Engineer: The target is an N-acetyltransferase from the Terrabacteria group: MKTLLTKRLILRNWSLNDAFDLFEYAKLPTVGPSAGWNPHQCIEESQVIIKRFIEQDDTWAIELKAEKKVIGSVGLHKRTDFSGRLVTELGYVLSTPYEGNGYMTEAVKAVIEHAFEELKVPLIKVYHFVGNAKSEAVIKRCGFQYDQQLIYKTVANGEKPSKSYHLSALEYIKLKGREL

The starting minibinder is: MSEEEKEEEELRELEEAADPVMEAFKKLAEATGPPYDLRMMVRKDDDGRFAAQVELDSPEIGTFVVNMRYPPQ

Analyst: All structures and binding outcomes here are computed predictions, not measurements.

Engineer: Can a mutant with the binder's methionine 41 to aspartate and alanine 51 to leucine out-bind the starting design?

Analyst: No, it is predicted to fall far short. Met41, on strand 1, nestles among the target's Phe82, Tyr127, Leu150 and Tyr152, while Ala51, on strand 2, touches Phe82. The mutant cannot be placed reliably. Burying a charge in that hydrophobic patch is probably costly, though leucine might also crowd it.

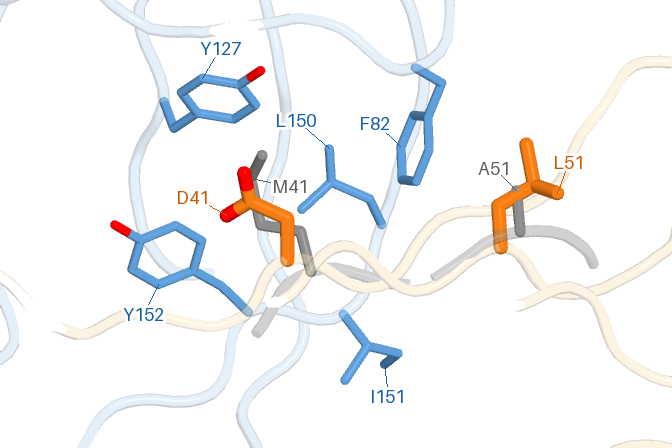
Methionine 41 to aspartate and alanine 51 to leucine near target Phe82, Tyr127, Leu150 and Tyr152, with old side chains gray, new ones orange and target residues blue. These views use one predicted model apiece and draw its polar contacts as dashes; the text counts only contacts that most of the models share.

Engineer: Is arginine 43 to threonine tolerated without loss of affinity?

Analyst: Yes, predicted affinity is about unchanged. On strand 1, Arg43 lies against the target's Phe82, Gln148 and Leu150. Threonine keeps Phe82 and hydrogen-bonds to Gln148, so a long, positive side chain seems dispensable. The starting design remains the running best.

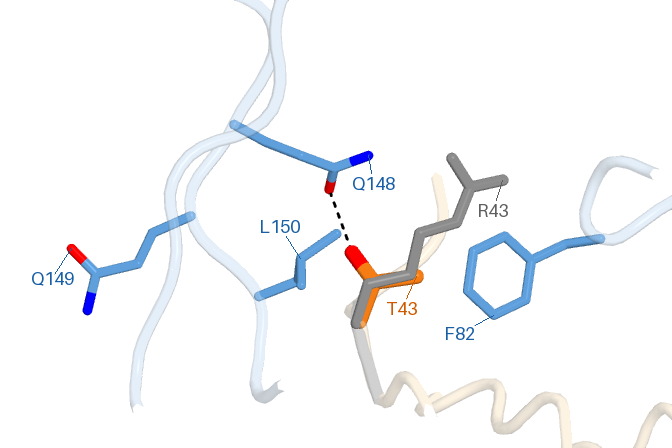
Arginine 43 to threonine beside target Phe82, Gln148 and Leu150.

Engineer: Should I prioritize aspartate 19 to asparagine with arginine 39 to histidine?

Analyst: No, deprioritize it; predicted binding falls. Asp19, on helix 1, sits near the target's like-charged Glu159. Arg39, on strand 1, forms a salt bridge with target Glu89 and rests on Tyr152, despite the positive Arg79 nearby. The mutant's placement is uncertain. Losing that bridge may outweigh any relief of repulsion, but the mutations aren't separated.

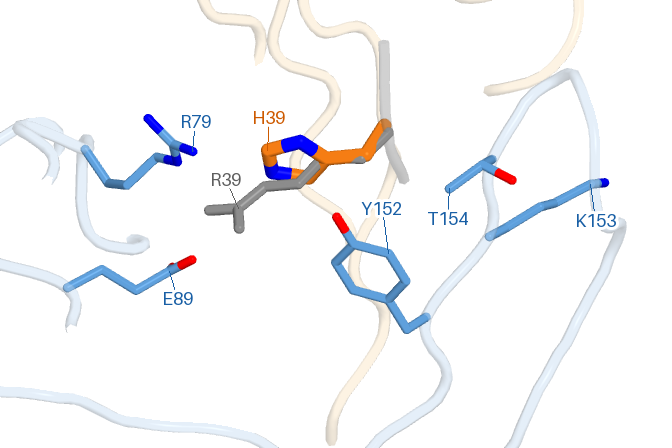
Arginine 39 to histidine near target Arg79, Glu89 and Tyr152.

Engineer: How does arginine 39 to glutamine alone look for binding?

Analyst: Poor; predicted binding deteriorates sharply, leaving no dependable model of the complex. Neutral glutamine cannot form a salt bridge with the target's Glu89, which suggests this binding arrangement leans on that charge pair.

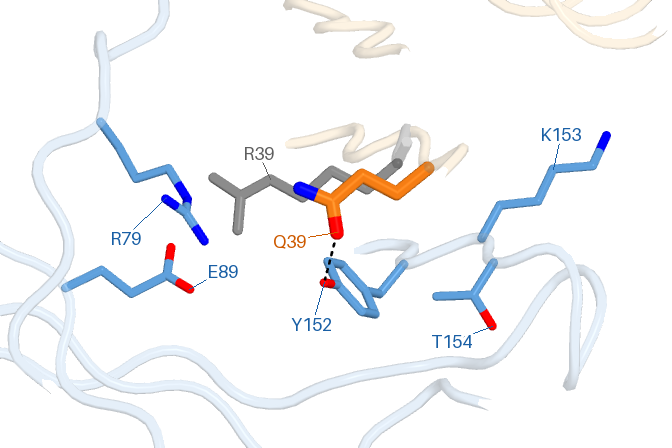
Arginine 39 to glutamine near target Arg79, Glu89 and Tyr152.

Engineer: Can asparagine 67 to arginine out-bind the running best?

Analyst: No, the prediction is a tie. Asn67, on strand 3, only grazes the target's Asp81 and Phe82. Arginine hydrogen-bonds to the Asp81 backbone and leans on Phe82, while the salt bridge to target Arg79 passes from the binder's Glu55 to its Asp57. The rearrangement brings no net gain.

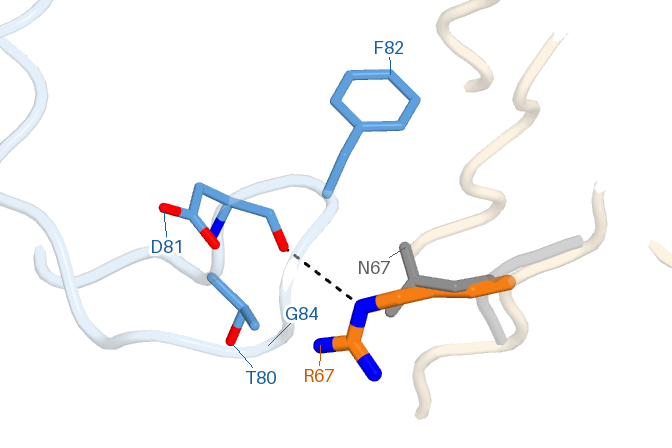
Asparagine 67 to arginine beside target Asp81 and Phe82.

Engineer: Is valine 42 to proline with glutamine 53 to alanine tolerated?

Analyst: No, much of the predicted affinity is lost, and the binding position is unresolved. Val42, on strand 1, pairs backbone to backbone with the target's Ile151, and proline has no amide hydrogen to donate. Gln53, on strand 2, hydrogen-bonds to the backbone of target Thr80 and Asp81 and touches Phe82; alanine's methyl cannot supply such bonds. Either loss could be responsible.

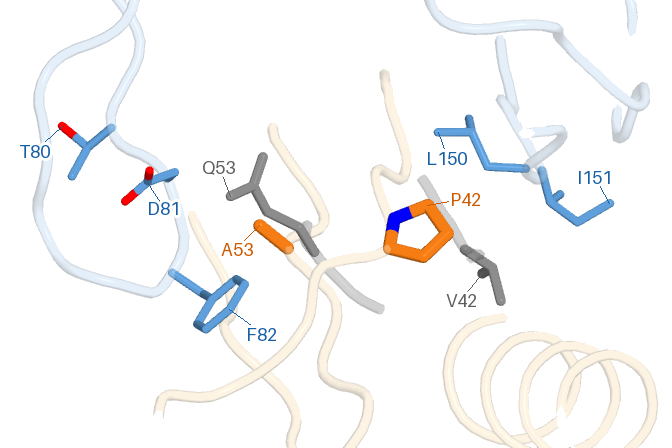
Valine 42 to proline and glutamine 53 to alanine near target Thr80, Asp81, Phe82 and Ile151.

Engineer: Should I prioritize proline 35 to phenylalanine with arginine 39 to glutamine?

Analyst: No particular reason to; predicted binding is about level with the running best. Pro35, in a loop, touches the target's Val48, Ile49 and Arg52, whereas phenylalanine meets Val155. Gln39 lacks the Glu89 bridge but hydrogen-bonds to target Tyr152 and touches Thr154. Helix 1 gains contacts, while Met41 loses target Tyr127. Since Gln39 alone fares so badly, Phe35 appears to compensate, perhaps by reseating the binder.

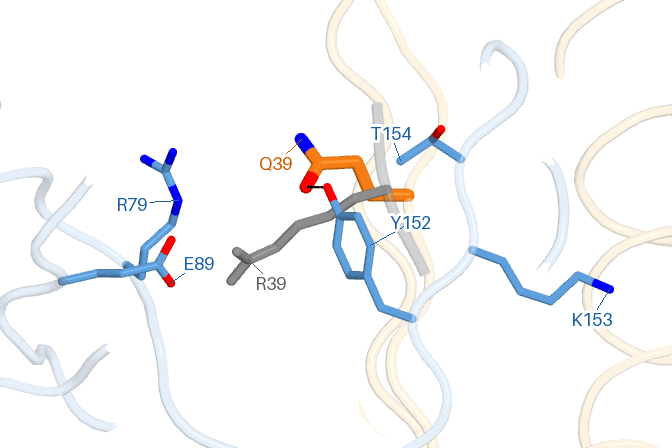
Arginine 39 to glutamine near target Glu89, Tyr152 and Thr154.

Engineer: How does proline 59 to tryptophan look?

Analyst: Unremarkable, with predicted binding essentially unchanged. This loop proline just brushes the target's helical Arg52 and Glu55. Tryptophan lies against both, and the binder's Arg39 gains a hydrogen bond to target Tyr152, but extra contact here is apparently not enough.

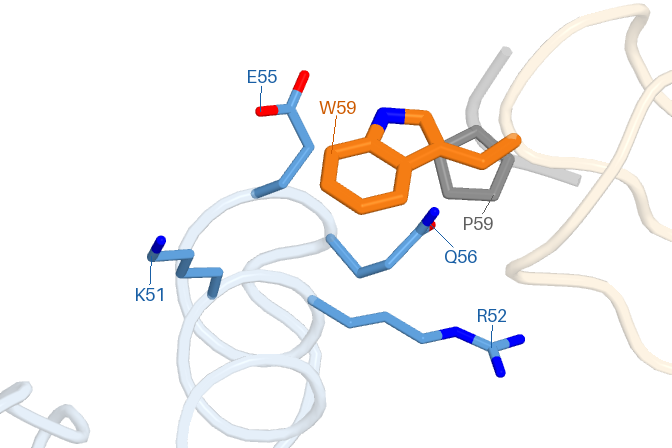
Proline 59 to tryptophan beside target Arg52 and Glu55.

Engineer: Can methionine 22 to valine with asparagine 67 to alanine out-bind the running best?

Analyst: No, it falls short in the prediction, with no trustworthy placement. Met22 reaches from helix 1 to the target's Thr154. Valine is shorter and less suited to helices, so it may lose that contact. Asn67 makes little contact, but its removal could contribute too.

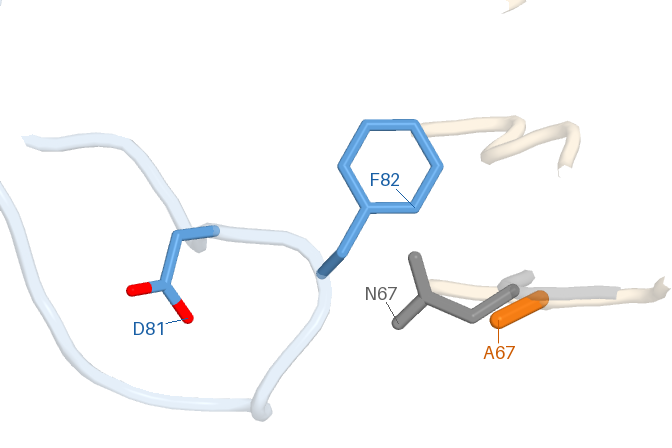
Asparagine 67 to alanine beside target Asp81 and Phe82.

Engineer: Is glutamate 15 to aspartate tolerated?

Analyst: Yes, with computed affinity about the same. Both side chains put a negative charge on helix 1 near the target's Glu159, so the likely repulsion persists.

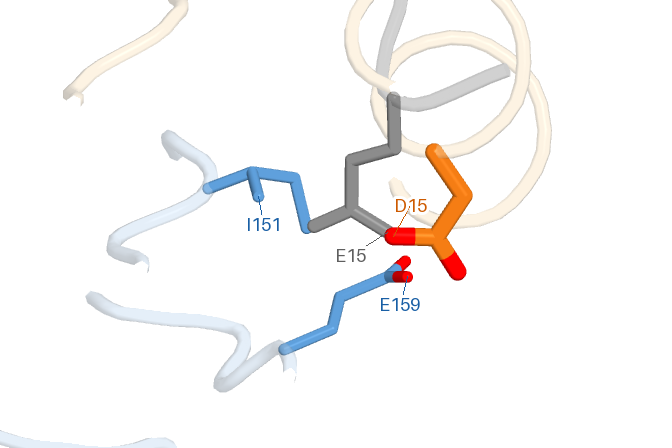
Glutamate 15 to aspartate near target Ile151 and Glu159, with the old binder laid onto the new pose.

Engineer: Should I prioritize methionine 41 to alanine?

Analyst: No, deprioritize it; binding is expected to fall, and the complex is poorly defined. Alanine is too small to span the target's Phe82, Tyr127, Leu150 and Tyr152. No charge is introduced, so methionine's hydrophobic bulk itself seems to matter.

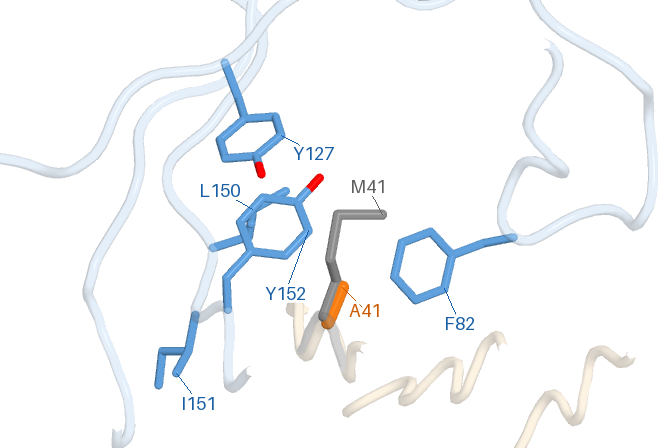
Methionine 41 to alanine among target Phe82, Tyr127, Leu150 and Tyr152.

Engineer: How does arginine 43 to asparagine with alanine 52 to valine look?

Analyst: Poor; modelled binding deteriorates, and the mutant's position is unclear. Ala52, on strand 2, hardly reaches the target's Phe82, and position 43 has already accepted threonine. Asparagine may suit the strand less well, or valine may disturb the fold; the contacts don't settle it.

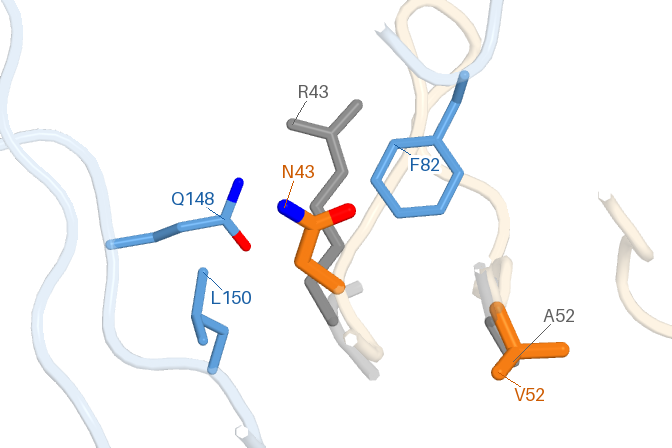
Arginine 43 to asparagine and alanine 52 to valine near target Phe82, Gln148 and Leu150.

Engineer: Can glutamate 15 to lysine with proline 59 to leucine out-bind the running best?

Analyst: Yes, by a large predicted margin. Lys15 replaces a like-charge pairing with a salt bridge to the target's Glu159. Leu59 settles against target Arg52, Glu55 and Gln56, a helix that proline only skimmed. The binder's Arg39 also hydrogen-bonds to target Tyr152, and its Asp57 pairs with target Arg79. Charge reversal is a plausible cause, given the ties with Asp15 and Trp59, but neither mutation appears alone. Both carry forward in the new running best.

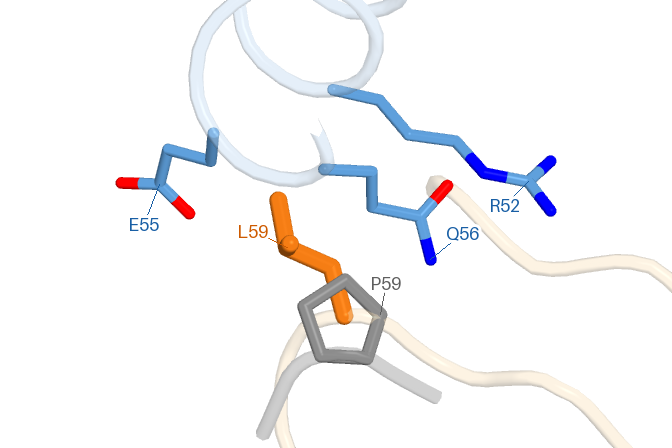
Proline 59 to leucine beside target Arg52, Glu55 and Gln56.

Engineer: On that design, is methionine 22 to phenylalanine with methionine 40 to glutamate tolerated?

Analyst: Yes, and predicted affinity even improves. Met22 here touches the target's Lys153 and Thr154; the broader phenylalanine adds Val155. Glu40, on strand 1, keeps methionine's backbone pairing and contact with Lys153, though it brings negative charge near target Glu159. The binder's Lys26 gains Val155 and its Gln53 gains a hydrogen bond to target Thr80, while Asp57 loses its Arg79 bridge. Better hydrophobic coverage may explain the gain, but credit can't be divided. Both mutations join the running best.

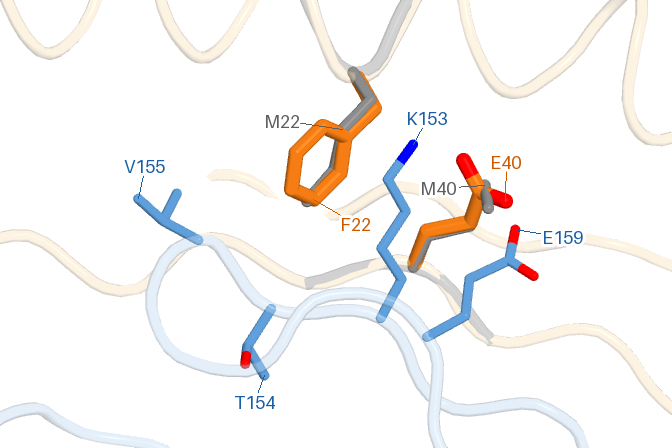
Methionine 22 to phenylalanine and methionine 40 to glutamate near target Lys153, Thr154, Val155 and Glu159.

Engineer: Should I prioritize phenylalanine 50 to tryptophan?

Analyst: Yes, prioritize it; predicted binding rises, so it is kept. Neither ring at this strand 2 position makes lasting contact with the target, and the binder's Arg43 loses target Leu150. The contacts don't explain the improvement.

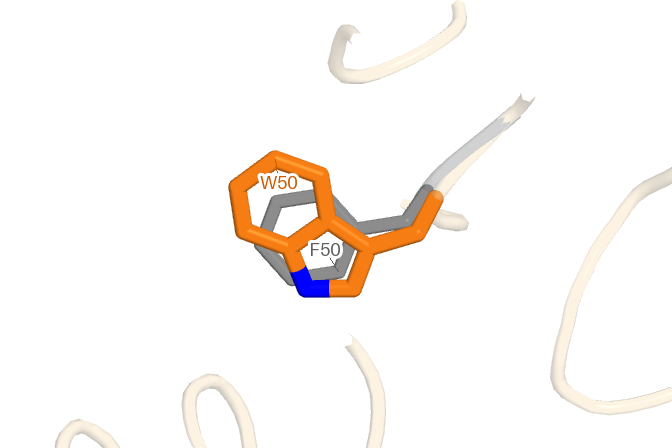
Phenylalanine 50 to tryptophan, with no target residue close enough to draw.

Engineer: Which design is best overall?

Analyst: That one, carrying Lys15, Phe22, Glu40, Trp50 and Leu59. It is predicted to bind far better than the start, with a confidently modelled interface: MSEEEKEEEELRELKEAADPVFEAFKKLAEATGPPYDLREMVRKDDDGRWAAQVELDSLEIGTFVVNMRYPPQ

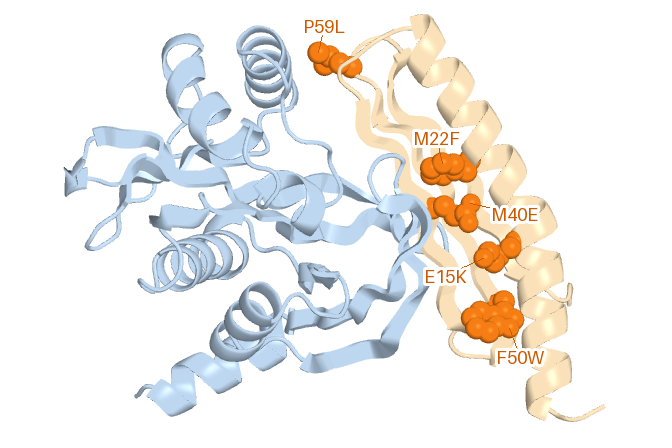
The final complex, with the target pale blue, the binder pale orange and the side chains that differ from the start as orange spheres.

Engineer: What does this target want from a binder?

Analyst: The predictions favor a strand whose backbone at positions 40 and 42 pairs with the target's Lys153 and Ile151, with a sizeable hydrophobic residue at 41 filling the patch by target Phe82 and Tyr152. They favor arginine at 39 facing target Glu89, and retaining Gln53 for its hydrogen bonds to the target backbone. Around that core, they favor Lys15 opposite target Glu159 together with Leu59 against the target helix, an aromatic at 22 near target Val155 together with Glu40, and Trp50 for unclear reasons. Positions 43 and 67 allow some variation.

They argue against shrinking Met41 or removing Arg39 without compensation. Charge at 41, proline at 42 and valine at 22 also look risky, though each appears only alongside another mutation.